The target was an ImmA/IrrE family metallo-endopeptidase from Phycisphaerales.

Target sequence: MALRYEEMTRTMLAEYGVRVRKWRTSMSGVAWQVTYHDGTVARLIEAPRPRGPMSAAVFLHEIGHHAIGFRTYSPRCLEEYHAWAFALEQMHRWDLNVTESVRRRMHASLSYAVHKALRRGLLNLPPELIPFRDPPAPRAPAPNTPAPKTLVP

Starting minibinder sequence: QSSFDVVIKLLEDGSVLLFDDYGEEISLSSFSSEDKKLILDVIEEARKKGAAKVILVYFSFDDEEEEQ

This is the structural model for those sequences.
């Protein structure tokens, strides 16, 4: 598994011409495209180094922005959908486990993007986003309940 | 959770203009302190490298404490 994450990381960066500005210690990411005065372009990200399903998903989501191209989709929540769809497709390509936590992260991210679009006056939600309109259901707590206190007088 | 995108245009006189994903000019005052810090770091690096334009998409999730 460790070698698979390392090979995926190297291959994806090379395939899409992306440089990593820094490896993040949190599950957060940045994708950006820099255009210079001569018209040349640099493609950059910050992401956690892939070492498990969540870090791989976040990394691939940032690669996904470069893969689909900035401003390819409108509205913005549709771009996020395609960036996440790319990430999950690549996780399957590399035989990485798309865990429930990853699916919930995608759902929460897309729900946030949908609500932002609705607040900005979006009238027609793209059909791809309908399943993600509401936040994901709360995860059930782990089965570890403290002993109850006795309240009898 | 925070998510935003911004277009940064760097002018030759050293000034910077920010635009949202609708193309409307925006101010740094519209961002949280954490988001402002990220945008300013990107502006500083872009200026040092002689960039003309940056399209930045940021995503952060406040979830490590809520995972089992």
């Amino acid at each position: 598994m460790a070698l698979r994450y390392e090979e995926m990381t190297r291959t994806m960066l090379a395939e899409y011409g992306v440089r990593v500005r820094k490896w993040r210690t949190s599950m957060s990411g940045v994708a950006w495209q820099v255009t210079y005065h001569d018209g040349t372009v640099a493609r950059l990200i910050e992401a956690p180094r892939p070492r498990g399903p969540m870090s791989a998903a976040v990394f691939l989501h940032e690669i996904g922005h470069h893969a689909i191209g900035f401003r390819t989709y409108s509205p913005r929540c549709l771009e996020e959908y395609h960036a996440w769809a790319f990430a999950l497709e690549q996780m399957h390509r590399w035989d990485l486990n798309v865990t429930e936590s990853v699916r919930r992260r995608m759902h929460a991210s897309l729900s946030y993007a949908v609500h932002k679009a609705l607040r900005r006056g979006l009238l027609n939600l793209p059909p791809e986003l309908i399943p993600f309109r509401d936040p994901p259901a709360p995860r059930a707590p782990a089965p570890n309940t403290p002993a109850p206190k006795t309240l009898v007088p | 959770q925070s998510s935003f995108d911004v277009v940064i245009k760097l002018l030759e006189d050293g000034s910077v203009l920010l635009f949202d994903d609708y193309g409307e000019e925006i101010s740094l005052s519209s961002f949280s302190s954490e988001d402002k810090k990220l945008i300013l770091d990107v502006i500083e690096e872009a200026r040092k490298k002689g960039a003309a334009k940056v399209i930045l998409v940021y995503f952060s999730f406040d979830d490590e404490e809520e995972e089992q």

All structures and effects on binding described here were predicted computationally rather than measured.

For binding to the target, F4L+Y22D+E45L was predicted to be neutral, and the starting design remained the reference for comparison. On the binder's helix, Leu45 exchanged glutamate's salt bridge with target Arg21 for packing against target Trp32, perhaps an even trade. Binder Asp22 largely lost tyrosine's contact with target Arg120, while position 4 contributed little before or after.

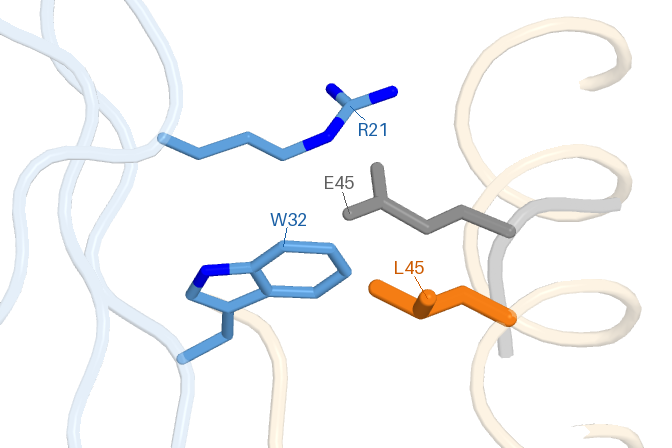
E45L beside target Arg21 and Trp32, with the old side chain gray, the new one orange and target residues blue. Only one of the repeated predictions is pictured each time, with dashes for its possible hydrogen bonds; some don't hold up in repeat predictions, and the text doesn't count them.

The predicted interface of D5P+G50L+A51R was far worse than that of the reference. Binder Asp5 had formed salt bridges with target Arg71 and Arg76, and Ala51 had rested against target Tyr36. The new design could not be placed reliably, so no new contacts could be interpreted. Proline, which lacks a backbone NH, may have disturbed the first strand, or the larger residues may have crowded the loop.

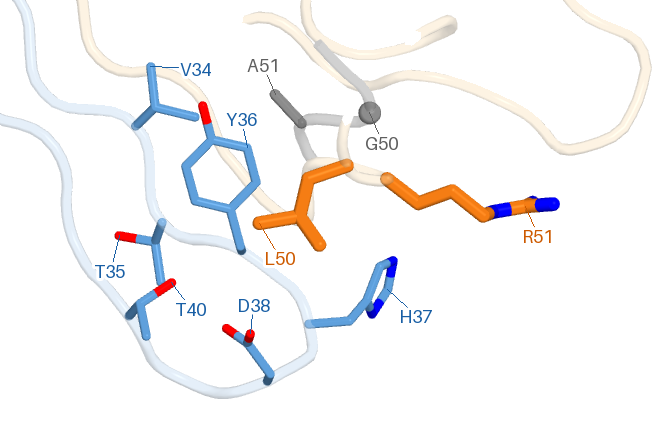
A51R and G50L near target Thr35, Tyr36 and His37.

With L10K+L56I+V57A, predicted affinity fell. In the binder's third strand, Ile56 retained target Trp32 but lost Val30. Binder Ala57 kept its backbone hydrogen bond to target Ala31 and touched His65 and Phe70, but no longer reached Arg76, while Lys10 made no lasting contact. The salt bridge to target Arg21 also disappeared. These losses plausibly outweighed a new salt bridge between binder Glu24 and target Arg120.

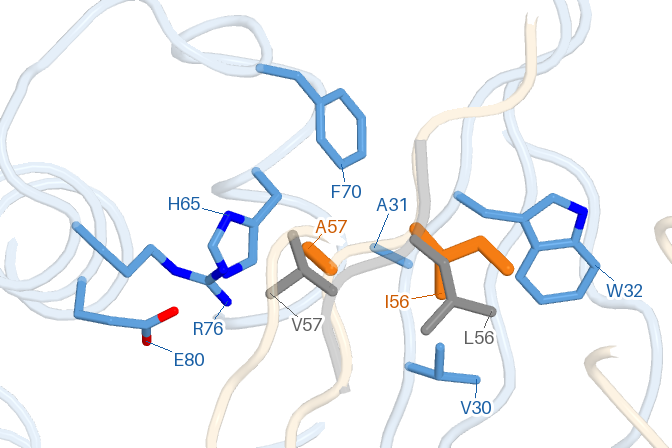
V57A and L56I with target Val30, Trp32, His65, Phe70 and Arg76.

The combination Q1G+Y22F+L56K+F61W seemed to hurt modelled binding. Binder Leu56 had packed against target Val30 and Trp32, whereas in the shifted pose Lys56 lay beside the similarly charged Arg71. Binder Gly1 and Trp61 largely gave up contacts with target Tyr112 and Arg105, respectively, although Phe22 preserved the one with Arg120. Placing a charge on a hydrophobic patch was a plausible cause, but was not tested alone.

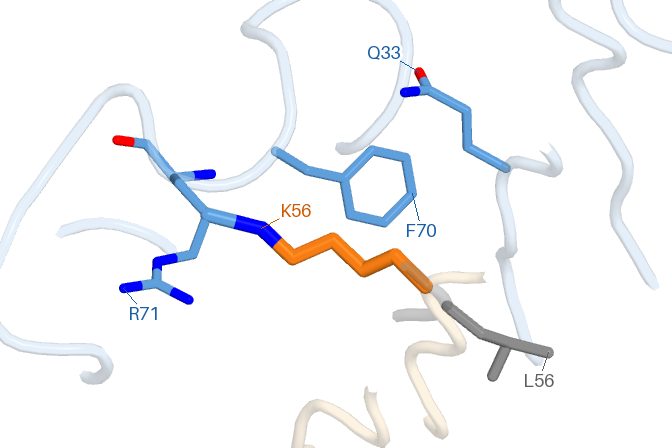
L56K near target Gln33, Phe70 and Arg71, with the old binder overlaid on the new pose.

For target binding, D63N+E64R was computed to be neutral and was not retained. Both positions lay in the binder's tail and had no persistent target contact before or after, which probably explained why the change of charge mattered so little.

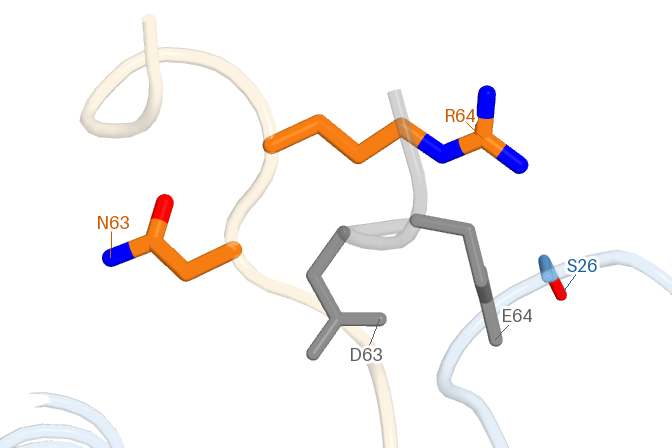
E64R and D63N near target Ser26, with the old binder overlaid on the new pose.

D21Y+G50W+A51M gave a poorer predicted interface than the reference. Binder Tyr21 kept the contact with target Arg76 and added packing and a backbone hydrogen bond at Arg71. However, Trp50 and Met51 left the binder's loop detached from target Tyr36. The pose moved, and the backbone bond between binder Lys53 and target Thr35 was lost, suggesting that this loop accommodated two bulky residues poorly.

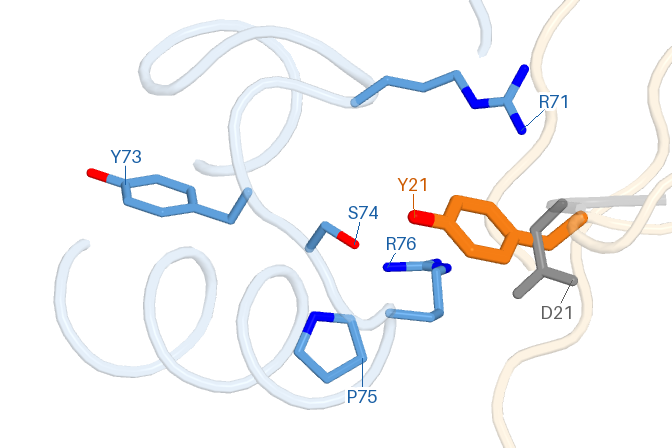
D21Y beside target Arg71, Tyr73 and Arg76.

When the binder carried Q1Y+L38A+G50P+E64V, its predicted affinity declined. Binder Leu38 had reached from the helix to target Val30, a contact the shorter alanine could not maintain. Binder Pro50 packed against target Tyr36, Tyr1 only grazed Tyr112, and Val64 stayed clear of the target. The pose shifted, possibly because the helix had lost a hydrophobic support.

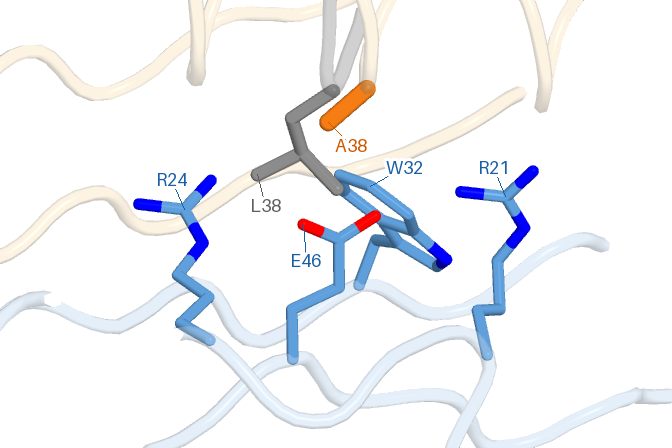
L38A with target Arg21, Arg24, Trp32 and Glu46, with the old binder overlaid on the new pose.

V42I+I55N appeared to help predicted binding and became the reference. Binder Val42 had made no stable target contact, but isoleucine, one carbon larger, extended from the helix to target Trp32. Binder Asn55 preserved both the backbone bond to target Gln33 and the packing against Phe70, and Asp41 gained a salt bridge with target Arg21. Better coverage of the tryptophan was a reasonable explanation, although the two edits were not separated.

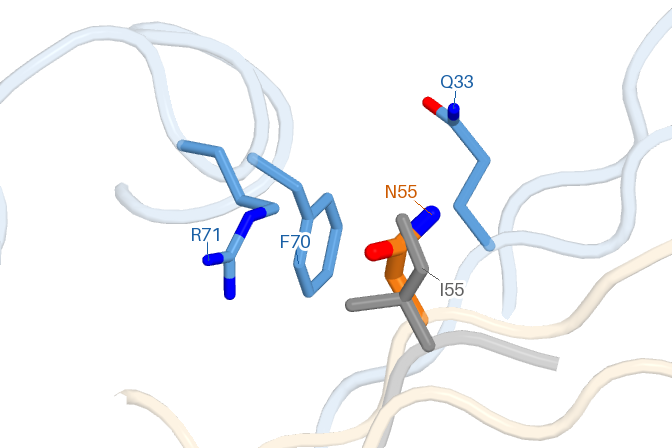
I55N beside target Gln33, Phe70 and Arg71.

For binding, A51L+A52W+E64L was predicted to be strongly detrimental. Binder Leu51 and Trp52 still touched target Tyr36 and His37, and Leu64 remained free. Yet the pose changed, and the third strand lost backbone bonds to target Thr35 and Gln33, along with its packing on Phe70. The added bulk at the start of the strand probably prised it away from its partner.

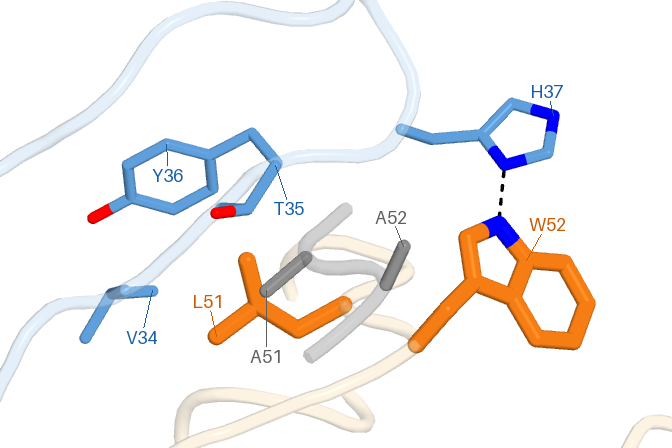
A51L and A52W with target Val34, Thr35, Tyr36 and His37.

The modelled interface of E45K+L56Y+F59E+F61L was much worse than that of the reference. Binder Lys45 replaced a salt bridge to target Arg21 with a like-charge pairing. Binder Glu59 hydrogen-bonded to target Ser109 but approached the acidic Glu62 and Glu80, while Tyr56 and Leu61 retained their predecessors' partners. Repulsion was a likely contributor, particularly at position 45, where uncharged leucine had been tolerated.

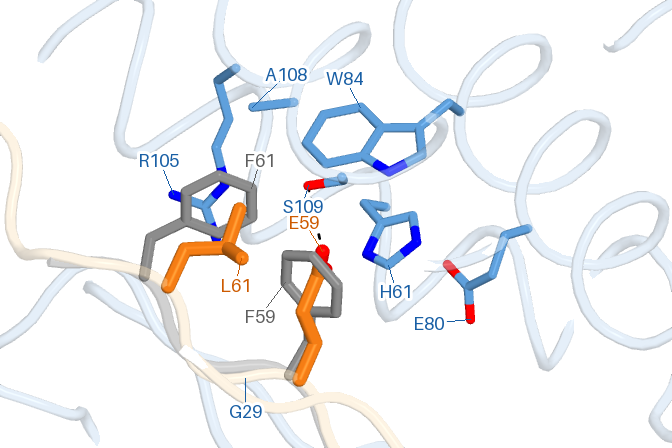
F59E and F61L with target Glu80, Trp84, Arg105 and Ser109.

After Q1Y+G50Q+K53R+E66K, predicted affinity held steady and the reference was kept. Binder Tyr1 still packed on target Tyr112, and its hydrogen bond moved from the Ala108 backbone to Ser109. Binder Arg53 kept the backbone bond to target Thr35 and added packing there, Gln50 remained marginal, and Lys66 lost contact with target Met27. The small gains and losses apparently balanced.

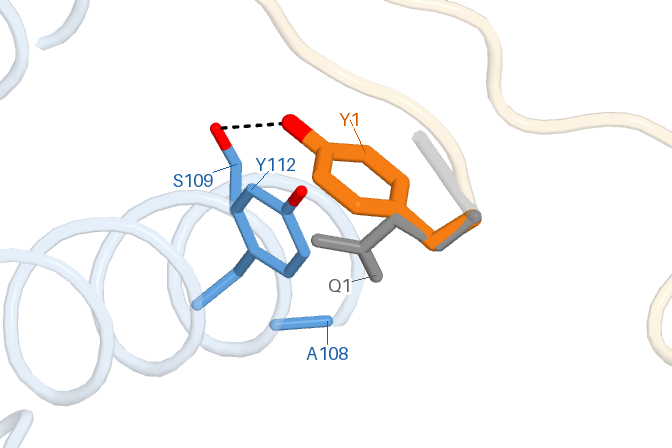
Q1Y beside target Ala108, Ser109 and Tyr112.

A52Q+K53R seemed not to matter for predicted binding and was set aside. Both binder residues kept their backbone bonds to target Thr35, and Gln52 packed against His37 as alanine had. Because the pairing used main-chain atoms, it could presumably accept these flexible side chains.

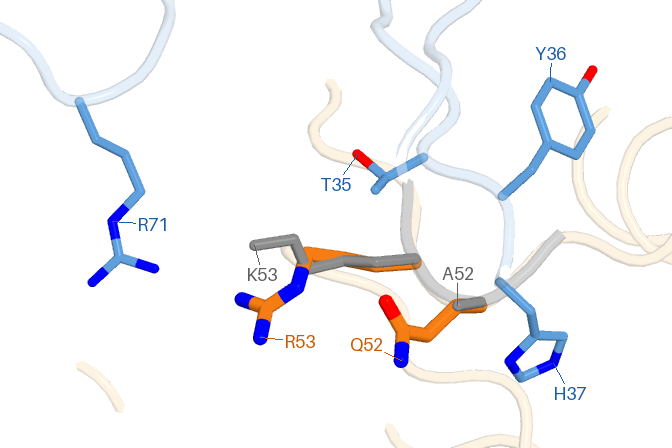
A52Q and K53R near target Thr35, Tyr36 and His37.

For binding to the target, D5S+V57S+F59E was predicted to be beneficial, and it became the reference. Binder Ser57 kept the backbone bond to target Ala31 and formed hydrogen bonds with His65 and Arg76, which the side chains of valine and alanine could not offer. Binder Glu59 engaged target Arg105 through a salt bridge and Ser109 through a hydrogen bond, despite nearby Glu80. Binder Ser5 gave up a salt bridge to target Arg76 but still packed against it. Polar groups thus seemed to suit this region, and the earlier decline with F59E may have owed more to its accompanying edits.

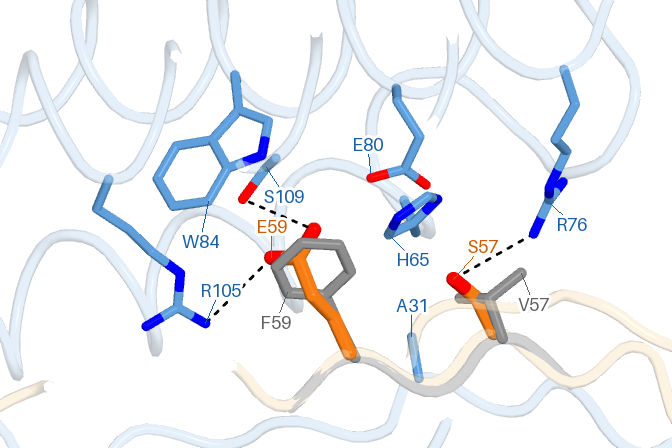
V57S and F59E with target His65, Arg76, Glu80, Arg105 and Ser109.

The computed interface of S3W+F61Q was worse than that of the reference. Binder Trp3 kept serine's contacts with target Tyr112 and Lys116 and added Arg76, Glu80 and Ala113. Binder Gln61 retained target Arg105 and hydrogen-bonded to Ser109, but lost phenylalanine's packing on Ala108 and Tyr112. The contacts did not clearly explain the decline.

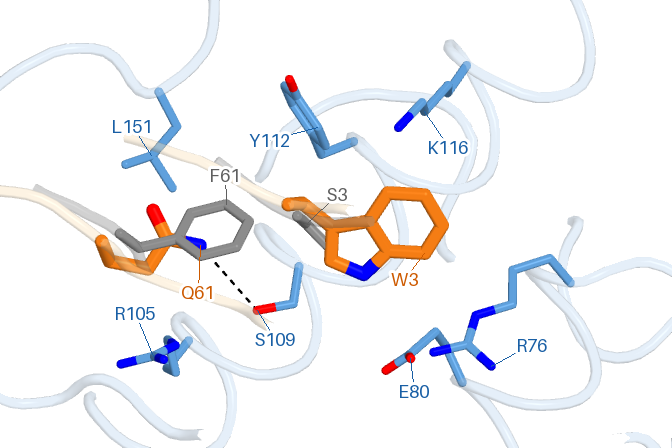
S3W and F61Q with target Arg76, Arg105, Ser109, Tyr112 and Lys116.

With D41S+A52T+L56M+F61E, predicted affinity rose, and this design became the reference. Binder Thr52 added a hydrogen bond to the target Thr35 backbone, while flexible Met56 covered Trp32 and recovered Val30, which leucine had ceased to touch in the previous reference. Binder Glu61 left the target helix around Arg105 for Met27 and Ser28, bonding to the Met27 backbone. Binder Ser41 replaced a salt bridge to target Arg21 with a hydrogen bond. Together these changes may have secured both ends of the paired strand, even though binder Glu59 lost its salt bridge.

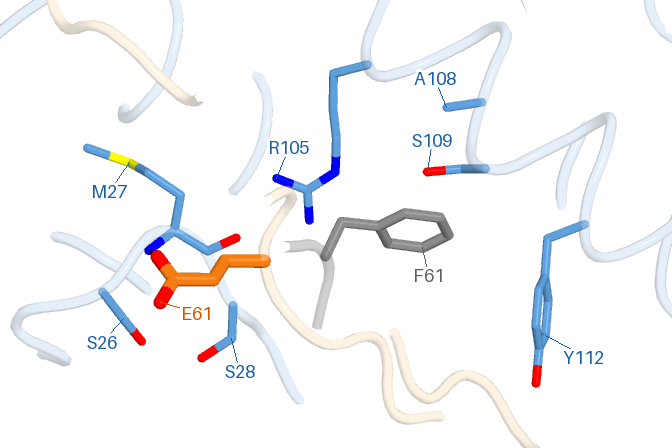
F61E with target Met27, Ser28, Arg105 and Tyr112.

Q1F+V6I+E65V appeared to leave modelled binding unchanged and was not adopted. Binder Phe1 packed on target Ala108, Ser109 and Tyr112, which glutamine had only brushed, and the salt bridge from binder Glu59 to target Arg105 returned. Binder Ile6 remained marginal and Val65 had no lasting contact. Extra packing at the chain's end apparently added little.

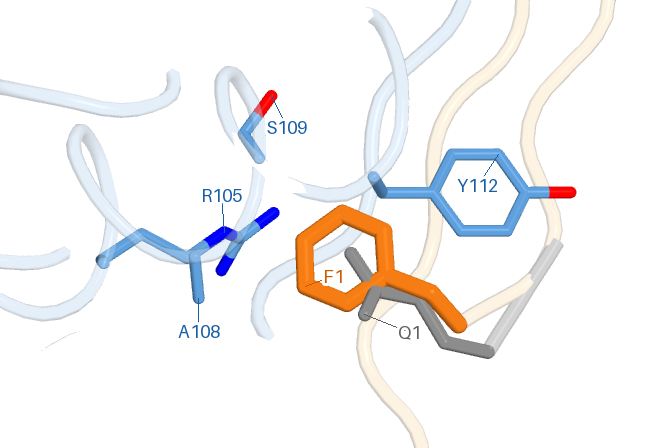
Q1F beside target Ala108, Ser109 and Tyr112.

For target binding, L38G+S60Y was predicted to be severely detrimental. Binder residues 38 and 56 both lost target Val30, and Tyr60 lost the backbone hydrogen bond that serine had made to target Arg105. Glycine removes a side chain and tends to destabilize helices, so the result agreed with the decline in the L38A design, although neither edit was isolated.

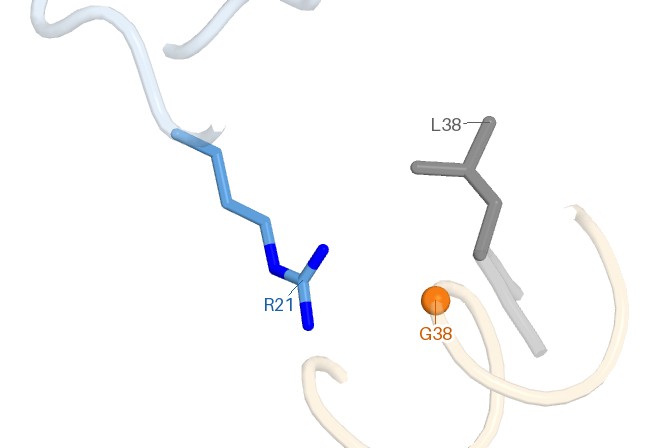
L38G near target Arg21, with the old binder overlaid on the new pose.

The predicted interface of Q1F+S27P+A51G was about equal to that of the reference, which was kept. Binder Phe1 again packed against target Ala108, Ser109 and Tyr112, while Pro27 stayed off the interface. Binder Gly51 loosened the contact with target Tyr36, and Val54 lost target Val34 as binder Ala46 gained it, suggesting a redistribution with little net effect.

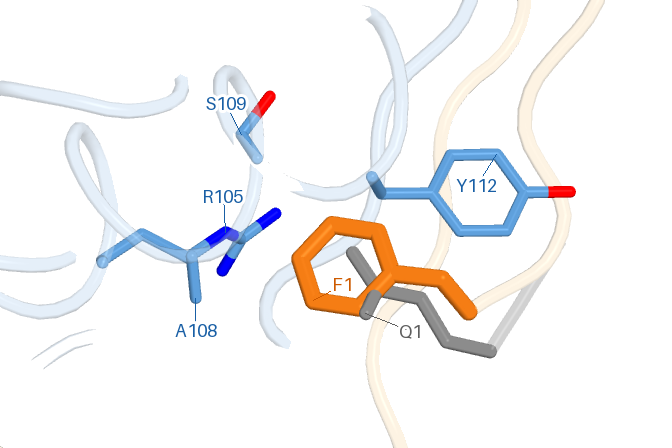
Q1F with target Arg105, Ala108, Ser109 and Tyr112.

The best design overall was the one produced by D41S+A52T+L56M+F61E, which also carried V42I+I55N and D5S+V57S+F59E. Its interface was confidently modelled and was predicted to be far better than that of the starting design.

Final sequence: QSSFSVVIKLLEDGSVLLFDDYGEEISLSSFSSEDKKLILSIIEEARKKGATKVNMSYESEDDEEEEQ

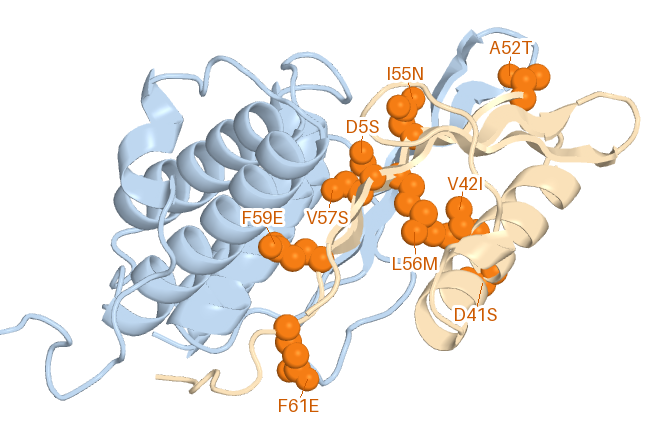
The final complex, with the target pale blue, the binder pale orange and side chains that differ from the start shown as orange spheres.

Although edits were always tested in groups, the predictions favored a recognizable arrangement. Its core was binder strand 52–59, paired through the backbone with target Gly29, Ala31, Gln33 and Thr35. Hydrophobic side chains at binder positions 38, 42, 54 and 56 covered target Val30, Trp32 and Val34, with leucine, isoleucine, valine and methionine, respectively, in the best design.

Around this core, the predictions favored polar partners on the binder: serine at 57 for target His65 and Arg76, glutamate at 59 for Ser109, threonine at 52 for the Thr35 backbone and glutamate at 61 for the Met27 backbone. Binder Ser41 and Glu45 complemented target Arg21, while Ser3, Ser5, Asp20 and Asp21 engaged the basic surface formed by target Arg71, Arg76, Lys116 and Arg120. Edits at binder positions 1 and 63–66 brought no evident benefit.

The predictions disfavored designs that shortened binder Leu38, placed lysine at 45 or 56, introduced proline at 5, or put two bulky residues within 50–52. Additional contacts appeared useful chiefly when the strand pairing and the hydrophobic cover beside it were preserved.